Single edits to a nanobody against a Lon N-terminal domain

A phenylalanine on a loop, next to a glutamate, marks this site on a Lon N-terminal domain-containing protein from Saccharospirillum. All structures and changes in binding described here were computed, and none was measured.

Target sequence: MPESRVRADERCALFPLDALLLPDATLPLQIFEPRYLMMVSRCMREDDGFVVLLGEPEPGHKVIGCWGKIIDFGQLDNGLLGITVAGLCRVQVSDVDKDATGLWWGSVQPLEEIAADEHAVADWQQHYQPLLEALLDHPYLANQVGIDLQRPLSALHQLMGWLPLERRMKQRLLDENDLVERCVQLDRMLSDMAGVDV

Starting nanobody: QVQLVESGGGLVQAGASLRLSCAASGSFTFLGNQVVGWYRQAPGKQRELVAAIDMQAPGTNYADSVKGRFTISRDRAKNMVYLQMNSLKPEDTAVYYCNFNVWGEKNDKTSWGQGTQVTVSS

Co-folded model of the target and the binder:
């Protein structure tokens, strides 16, 4: 297992994205801005992580993000840097500011997760099986979704990350410390979306 | 295979503007960790990246030769990517292509389209 510990009150680099990362999930990214290239270089050199946020932080406010580490990287034909980030720990972020390069920083507090009931997780994986299979069979995403059906918690978190949810909905899932409740909330979100057309 | 379709090129005089559009064929939707780029190939030259936009994160990148003149943008609702080209110069004459890259893809799932010709007369 990758090391999953960040210390309370540690200063971490923050990476604002319109993408959801949850623990035990992975997120492929392409990096081309100088500030983020410098962040990635430092994290790889020091074996350190950074926090993925949904959108830019607001000074004076706390927000939940996901601390993760780079587990793979490579250069693409167009010259951009590809990285894969493993989500390790949800964190509360506070005391945010920008450095001279425009990179956001914040103080982190690791958050605890409610232990998942294996039977409930398996039942929810079965409930979401059609969506999981759609991603695994997707003509463009299949090779990057990182879904392993033998790891139900991870598969459910990957599903939540790849579904085209609004940022507020993604943040509600990230704010929840109980995987089973995340699955309940997602089901309500999808039901509401299906009923809202026209 | 996904194919992106370029449109909006034409013949214009120096100083004019054009807006190029990039649409995906079929049921493809710009999703996930995709970076969409506009590329150009002038006669006798290699294809070069002109501008890039991340489909997940805020972020754009531009070749030095077009900074301040070209703007790449996206419209997620219409599943479109655009290149606004202002203050065009004869040196911008090329066939323009859009394409995307996906980190984590082991096999190339895209191919270059026909592109759209931009010709800038002096």
């Amino acid at each position: 297992m990758p090391e999953s510990r960040v210390r309370a009150d540690e200063r971490c680099a923050l990476f604002p994205l319109d993408a959801l990362l949850l623990p035990d999930a992975t997120l492929p990214l392409q990096i081309f801005e100088p500030r983020y290239l410098m962040m990635v270089s430092r994290c790889m050199r020091e074996d350190d992580g950074f926090v993925v946020l949904l959108g830019e932080p607001e000074p004076g406010h706390k927000v939940i993000g996901c601390w993760g580490k780079i587990i793979d990287f490579g250069q693409l034909d167009n010259g951009l840097l590809g990285i894969t980030v493993a989500g390790l720990c949800r964190v509360q972020v506070s005391d945010v500011d920008k450095d001279a390069t425009g990179l956001w920083w914040g103080s982190v507090q690791p958050l605890e997760e409610i232990a998942a009931d294996e039977h409930a997780v398996a039942d929810w994986q079965q409930h979401y099986q059609p969506l999981l299979e759609a991603l695994l069979d997707h003509p463009y995403l299949a090779n990057q979704v990182g879904i392993d059906l033998q790891r139900p918690l991870s598969a459910l978190h990957q599903l939540m990350g790849w579904l085209p949810l609004e940022r507020r909905m993604k943040q509600r899932l990230l704010d929840e410390n109980d995987l089973v409740e995340r699955c309940v909330q997602l089901d309500r979100m999808l039901s509401d979306m299906a009923g809202v057309d026209v | 295979q996904v194919q992106l379709v370029e449109s909006g090129g034409g013949l214009v005089q120096a100083g004019a503007s054009l807006r190029l559009s990039c649409a995906a064929s079929g049921s493809f939707t710009f999703l996930g960790n995709q970076v969409v780029g506009w590329y150009r190939q002038a006669p006798g030259k290699q294809r070069e990246l002109v501008a890039a936009i991340d489909m997940q994160a805020p972020g754009t990148n531009y070749a030095d030769s077009v900074k301040g003149r070209f703007t790449i943008s996206r419209d997620r609702a219409k599943n479109m990517v655009y290149l606004q080209m202002n203050s065009l110069k004869p040196e911008d004459t090329a066939v323009y292509y859009c394409n995307f890259n996906v980190w984590g893809e082991k096999n190339d799932k895209t191919s270059w389209g026909q592109g759209t010709q931009v010709t800038v007369s002096s």

Numbering runs sequentially along each chain rather than by an antibody scheme. In the starting model, the binder's CDR2 covered that phenylalanine, Phe32, while CDR1 reached target Pro28, Gln30 and Leu141. In CDR3, Trp103 lay across the target's strands, hydrogen-bonding to Thr84 and the Ile83 backbone. This design was the first running best.

Variant 1. The edit was proline 58 to asparagine in CDR2, where the proline grazed target Pro16 and Glu33. The variant was predicted to match the running best, which was retained. The asparagine only brushed target Asp18, suggesting that neither side chain contributed much.

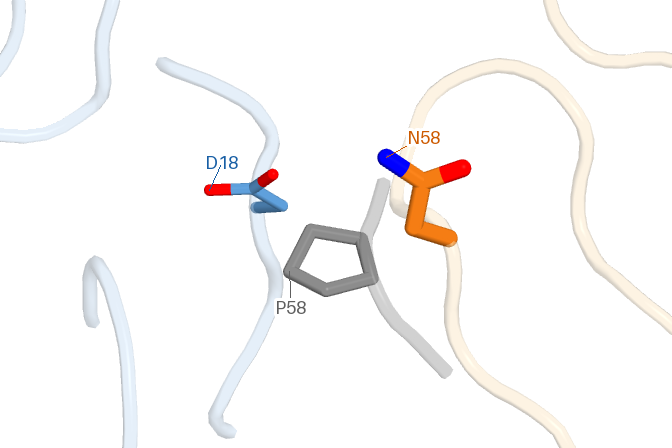
Proline 58 to asparagine near target Asp18, with the old binder overlaid on the new pose, the old side chain gray, the new one orange and target residues blue. Dashes in these pictures mark polar contacts in a single prediction; some don't hold up in repeat predictions, and the text doesn't count them.

Variant 2. Alanine 57 in CDR2, lightly touching target Leu17 and Asp18, was changed to proline. Prediction placed the variant below the running best. No reliable pose emerged; a second proline beside the binder's Pro58 may have overconstrained the loop.

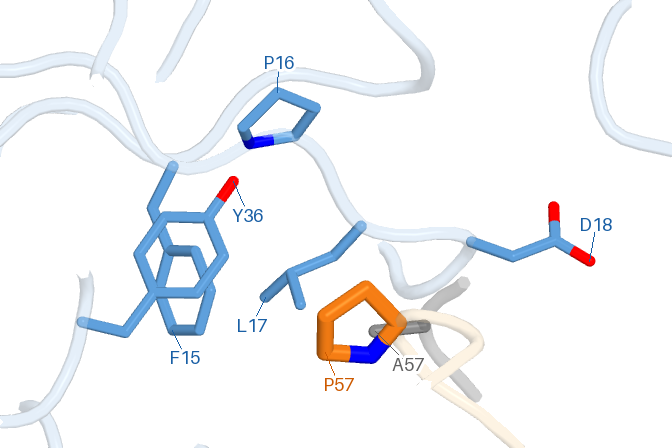
Alanine 57 to proline, with target Leu17 and Asp18.

Variant 3. The edit was glycine 59 to alanine, at a CDR2 position skimming target Phe32 and Glu33. Of the two designs, the running best was the better predicted binder. The variant could not be placed confidently, perhaps because this turn needed a backbone shape that glycine adopts most easily.

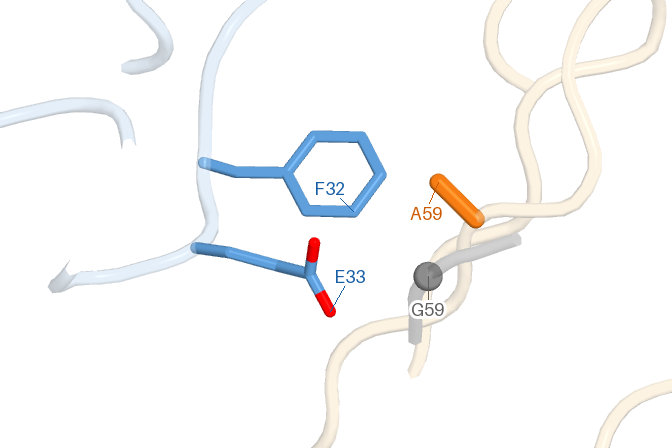
Glycine 59 to alanine, with target Phe32 and Glu33.

Variant 4. Asparagine 33 in CDR1 was changed to aspartate. It had rested against target Pro28 and Leu29 and hydrogen-bonded to Pro28 and Gln30. The variant was expected to attach about as firmly, and the running best stood. Aspartate kept the packing and bonded to the target's Leu29 backbone instead, apparently an even exchange.

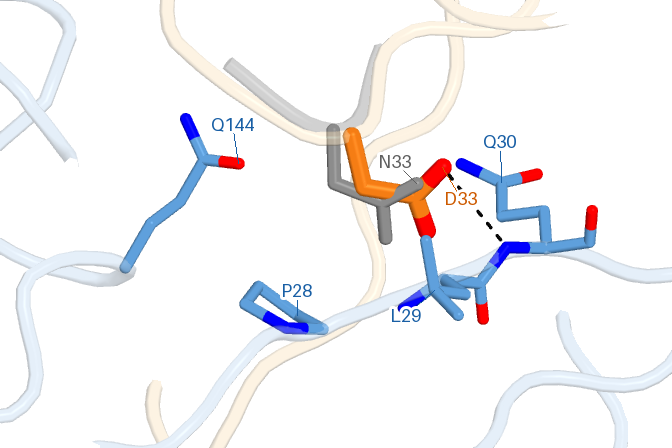
Asparagine 33 to aspartate, with target Pro28, Leu29 and Gln30.

Variant 5. The edit was glycine 59 to tryptophan, again at the CDR2 position grazing target Phe32 and Glu33. The predicted effect on binding was negative, and no dependable pose was found. Since alanine had also fared worse, the problem was probably having a side chain here at all.

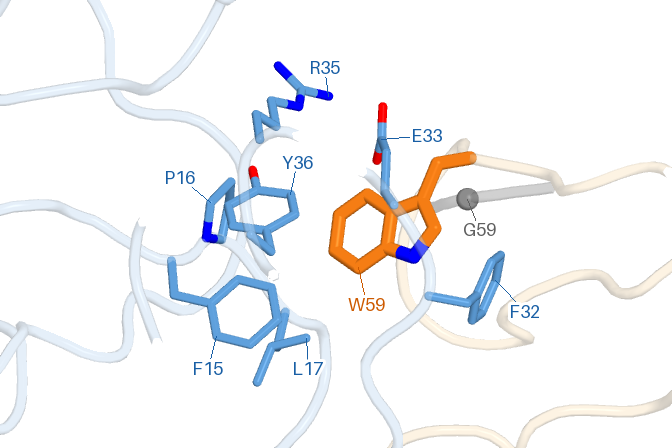
Glycine 59 to tryptophan, with target Phe32, Glu33 and Tyr36.

Variant 6. Glutamate 105 in CDR3, hydrogen-bonded to target Asn143, was changed to proline. The variant was predicted to outperform the running best, and replaced it. Proline hardly touched Asn143, but the binder's Tyr39 and Asn99 gained hydrogen bonds to target Asn78, and its Ala52 met target Phe32. Removing the charge or stiffening the loop may have improved the seating.

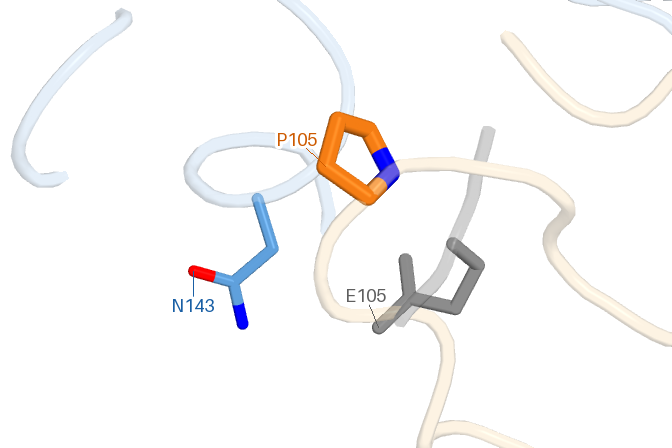
Glutamate 105 to proline near target Asn143, with the old binder overlaid on the new pose.

Variant 7. The edit was aspartate 108 to glutamate in CDR3, where the aspartate brushed target Asn143. Prediction put it roughly level with the running best, so it was not kept. Glutamate reached target Leu76 and Asp77, bonding to the latter's backbone. Repulsion from Asp77 and the loss of binder Trp103's hydrogen bond to target Thr84 plausibly offset that gain.

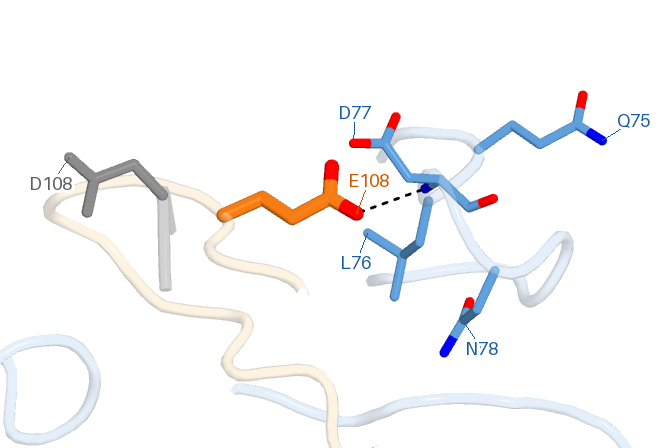
Aspartate 108 to glutamate near target Leu76 and Asp77, with the old binder overlaid on the new pose.

Variant 8. Isoleucine 53 in CDR2, in marginal contact with target Phe32, was changed to glutamate. Between the two, the computed advantage lay with the running best. Glutamate made no lasting target contact, and binder Tyr39 lost its bond to target Asn78. The isoleucine may have served mainly to support its own loop.

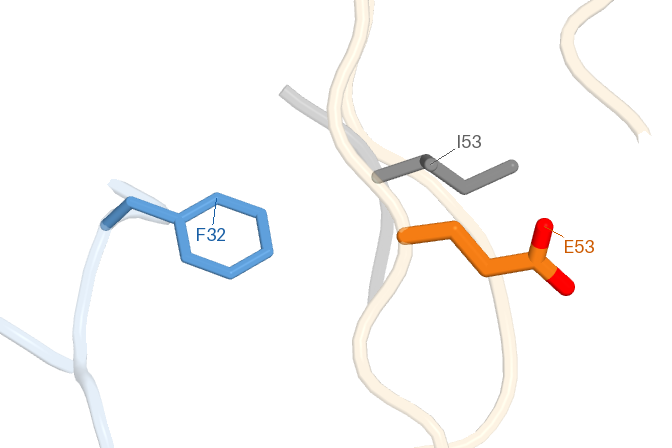
Isoleucine 53 to glutamate, with target Phe32.

Variant 9. The edit was isoleucine 53 to leucine, at the same position beside target Phe32. Carrying it, the binder was predicted to attach less firmly. Leucine also made no persistent contact. Hydrophobicity alone seemed insufficient, and isoleucine's branching close to the backbone may have mattered.

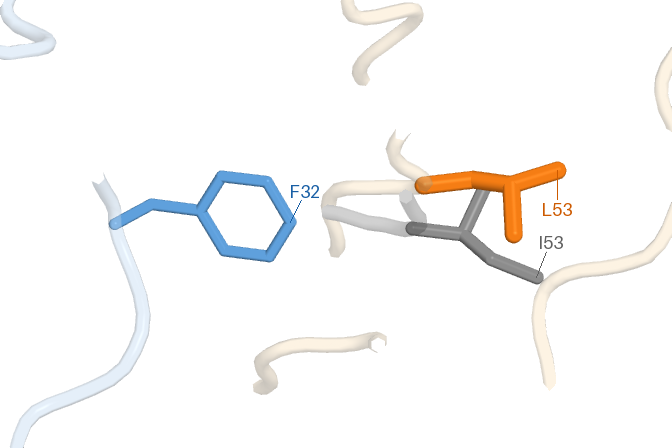
Isoleucine 53 to leucine, with target Phe32.

Variant 10. Lysine 106 in CDR3, which lay against target Asn143, was changed to tyrosine. The modelled effect on binding was strongly negative. With no trustworthy pose, the cause remained uncertain, though a rigid ring may have suited this polar spot less than a flexible chain.

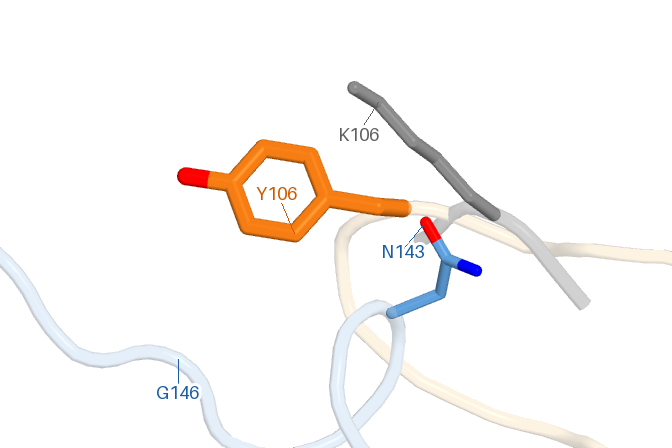
Lysine 106 to tyrosine, with target Asn143 and Gly146.

Variant 11. The edit was aspartate 54 to lysine in CDR2. The aspartate sat against target Phe32, near the like charge of target Glu33. The running best was predicted to remain by far the better binder. The variant had no credible pose despite the complementary charge, suggesting that a short side chain mattered more.

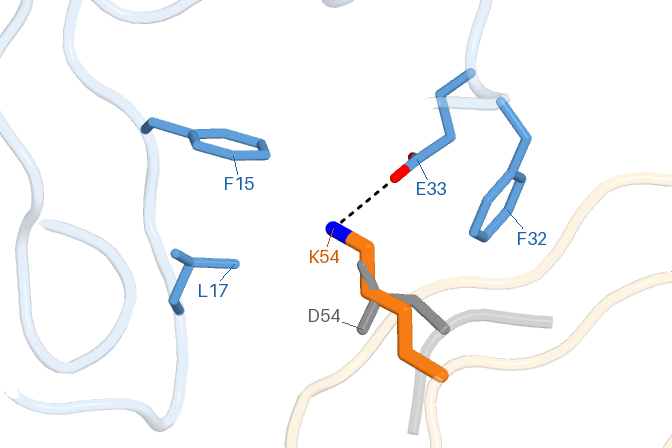
Aspartate 54 to lysine, with target Phe32 and Glu33.

Variant 12. Asparagine 107 in CDR3, just touching target Leu76, was changed to arginine. The calculation ranked the variant below the running best. Arginine formed a salt bridge with target Asp72, but the binder's Tyr39 and Asn99 lost their bonds to target Asn78, possibly a greater cost than an exposed ion pair could repay.

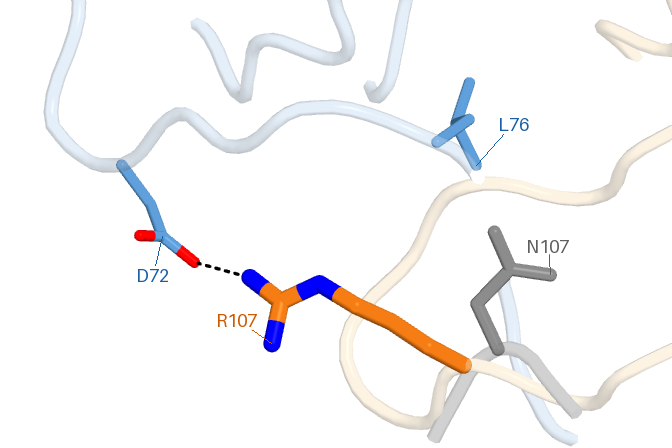
Asparagine 107 to arginine, with target Asp72 and Leu76.

Variant 13. The edit was proline 58 to lysine; this CDR2 proline now had no consistent target contact. Of the pair, the running best was again the better predicted binder. Lysine merely grazed target Asp18, as asparagine had without penalty, so the contacts did not explain the decline.

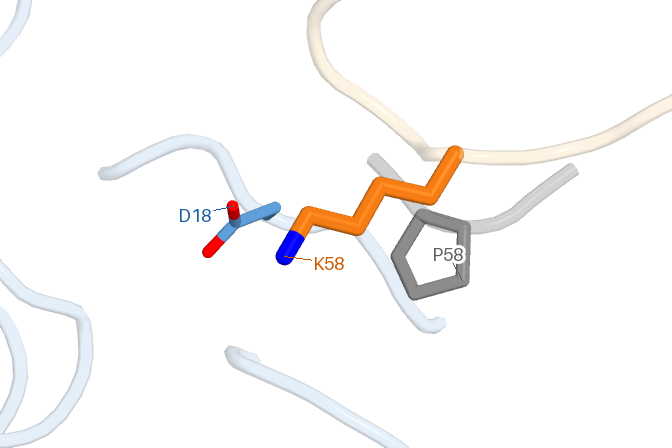
Proline 58 to lysine near target Asp18, with the old binder overlaid on the new pose.

Variant 14. Aspartate 54 in CDR2, against target Phe32 and near Glu33, was changed to tryptophan. The variant was expected to attach less firmly. The ring did contact target Phe15, Leu17 and Leu29 through Phe32. As with lysine, however, a larger residue may have disturbed a loop shape supported by aspartate.

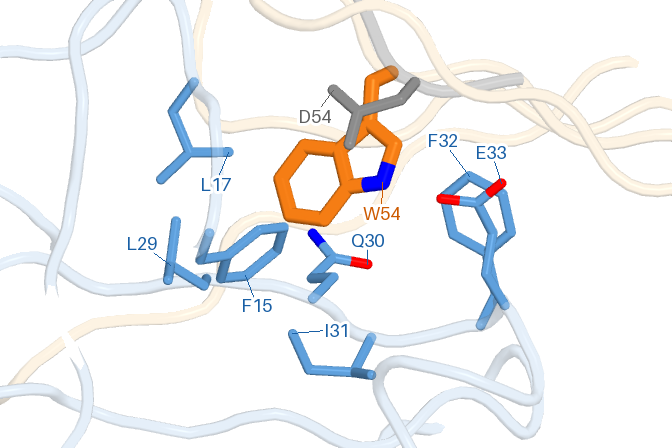
Aspartate 54 to tryptophan, with target Phe15, Leu17 and Phe32.

Variant 15. The edit was threonine 29 to phenylalanine in CDR1, where the threonine had no stable target contact. The predicted effect on binding was positive, and the variant became the running best. Its ring nestled against target Leu135, Leu141, Trp162 and Pro164, while binder Leu31 gained contact with target Pro28, Gly161 and Trp162. Burial of this hydrophobic patch was the likely benefit.

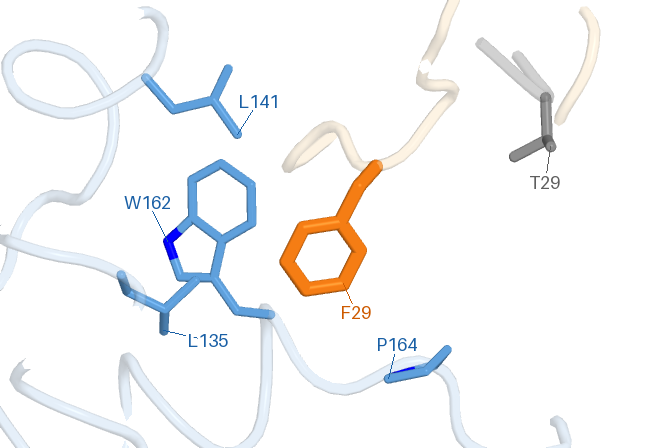
Threonine 29 to phenylalanine near target Leu135, Leu141, Trp162 and Pro164, with the old binder overlaid on the new pose.

Variant 16. Proline 105 in CDR3, by now resting on target Gln144, was changed to leucine. This variant was predicted to surpass the running best and was carried forward. Leucine contacted both Gln144 and target Leu141, probably extending the hydrophobic cover. The backbone of binder Leu31 gained a hydrogen bond to Gln144, although binder Gln56 lost its backbone bond to target Asp18.

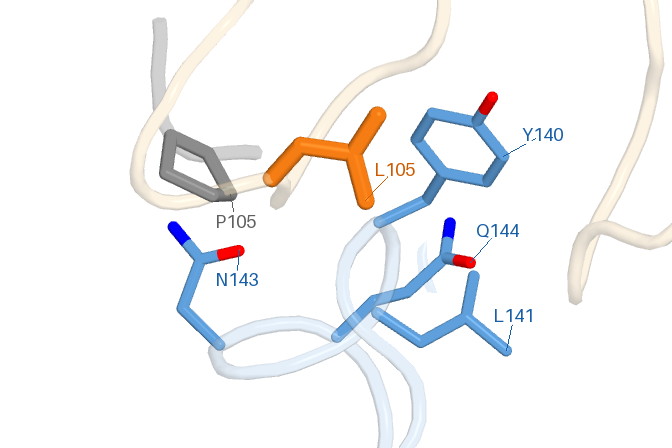
Proline 105 to leucine, with target Leu141 and Gln144.

Variant 17. The edit was leucine 31 to phenylalanine in CDR1. The leucine sat among target Leu27, Pro28, Gln144, Gly161 and Trp162. Prediction placed the variant far below the running best. It yielded no convincing pose, perhaps because the ring overfilled a space that leucine already fitted.

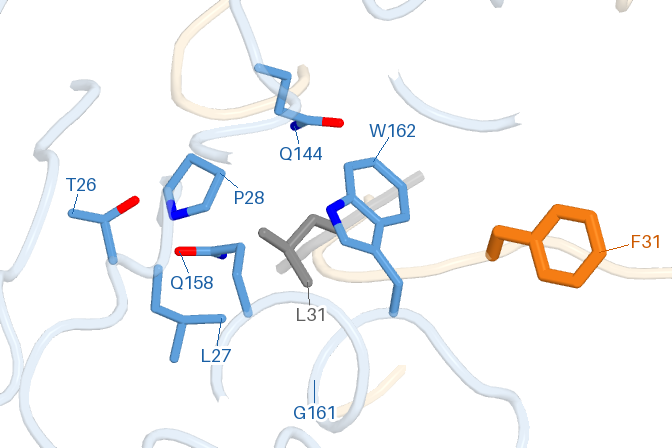
Leucine 31 to phenylalanine near target Pro28, Gly161 and Trp162, with the variant overlaid on the earlier design's pose.

The best design overall was variant 16, combining threonine 29 to phenylalanine with glutamate 105 to leucine, reached by way of proline. It had a confidently modelled interface and was predicted to bind far better than the start.

Final nanobody: QVQLVESGGGLVQAGASLRLSCAASGSFFFLGNQVVGWYRQAPGKQRELVAAIDMQAPGTNYADSVKGRFTISRDRAKNMVYLQMNSLKPEDTAVYYCNFNVWGLKNDKTSWGQGTQVTVSS

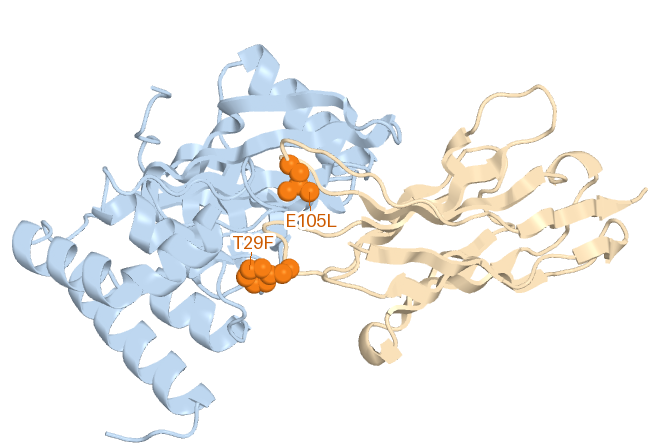
The final complex, with the target pale blue, the binder pale orange and side chains differing from the start as orange spheres.

The predictions favored hydrophobic cover of target Leu135, Leu141 and Trp162, supplied by an aromatic ring at binder position 29, leucine at 105 and leucine, rather than phenylalanine, at 31. Binder Trp103 on the target's strands, backbone bonds from binder positions 33 and 101 to target Gln30, and polar partners for target Asn78 at 39 and 99 completed the modelled core. Of these, only position 33 was varied, and it accepted asparagine or aspartate.

Around target Phe32, the predictions favored keeping the binder's Ile53, short Asp54, Ala57 and Gly59. They argued against bulk at 54, proline at 57, tyrosine in place of Lys106, and positive charges at 54, 58 or 107, even with acidic target residues nearby.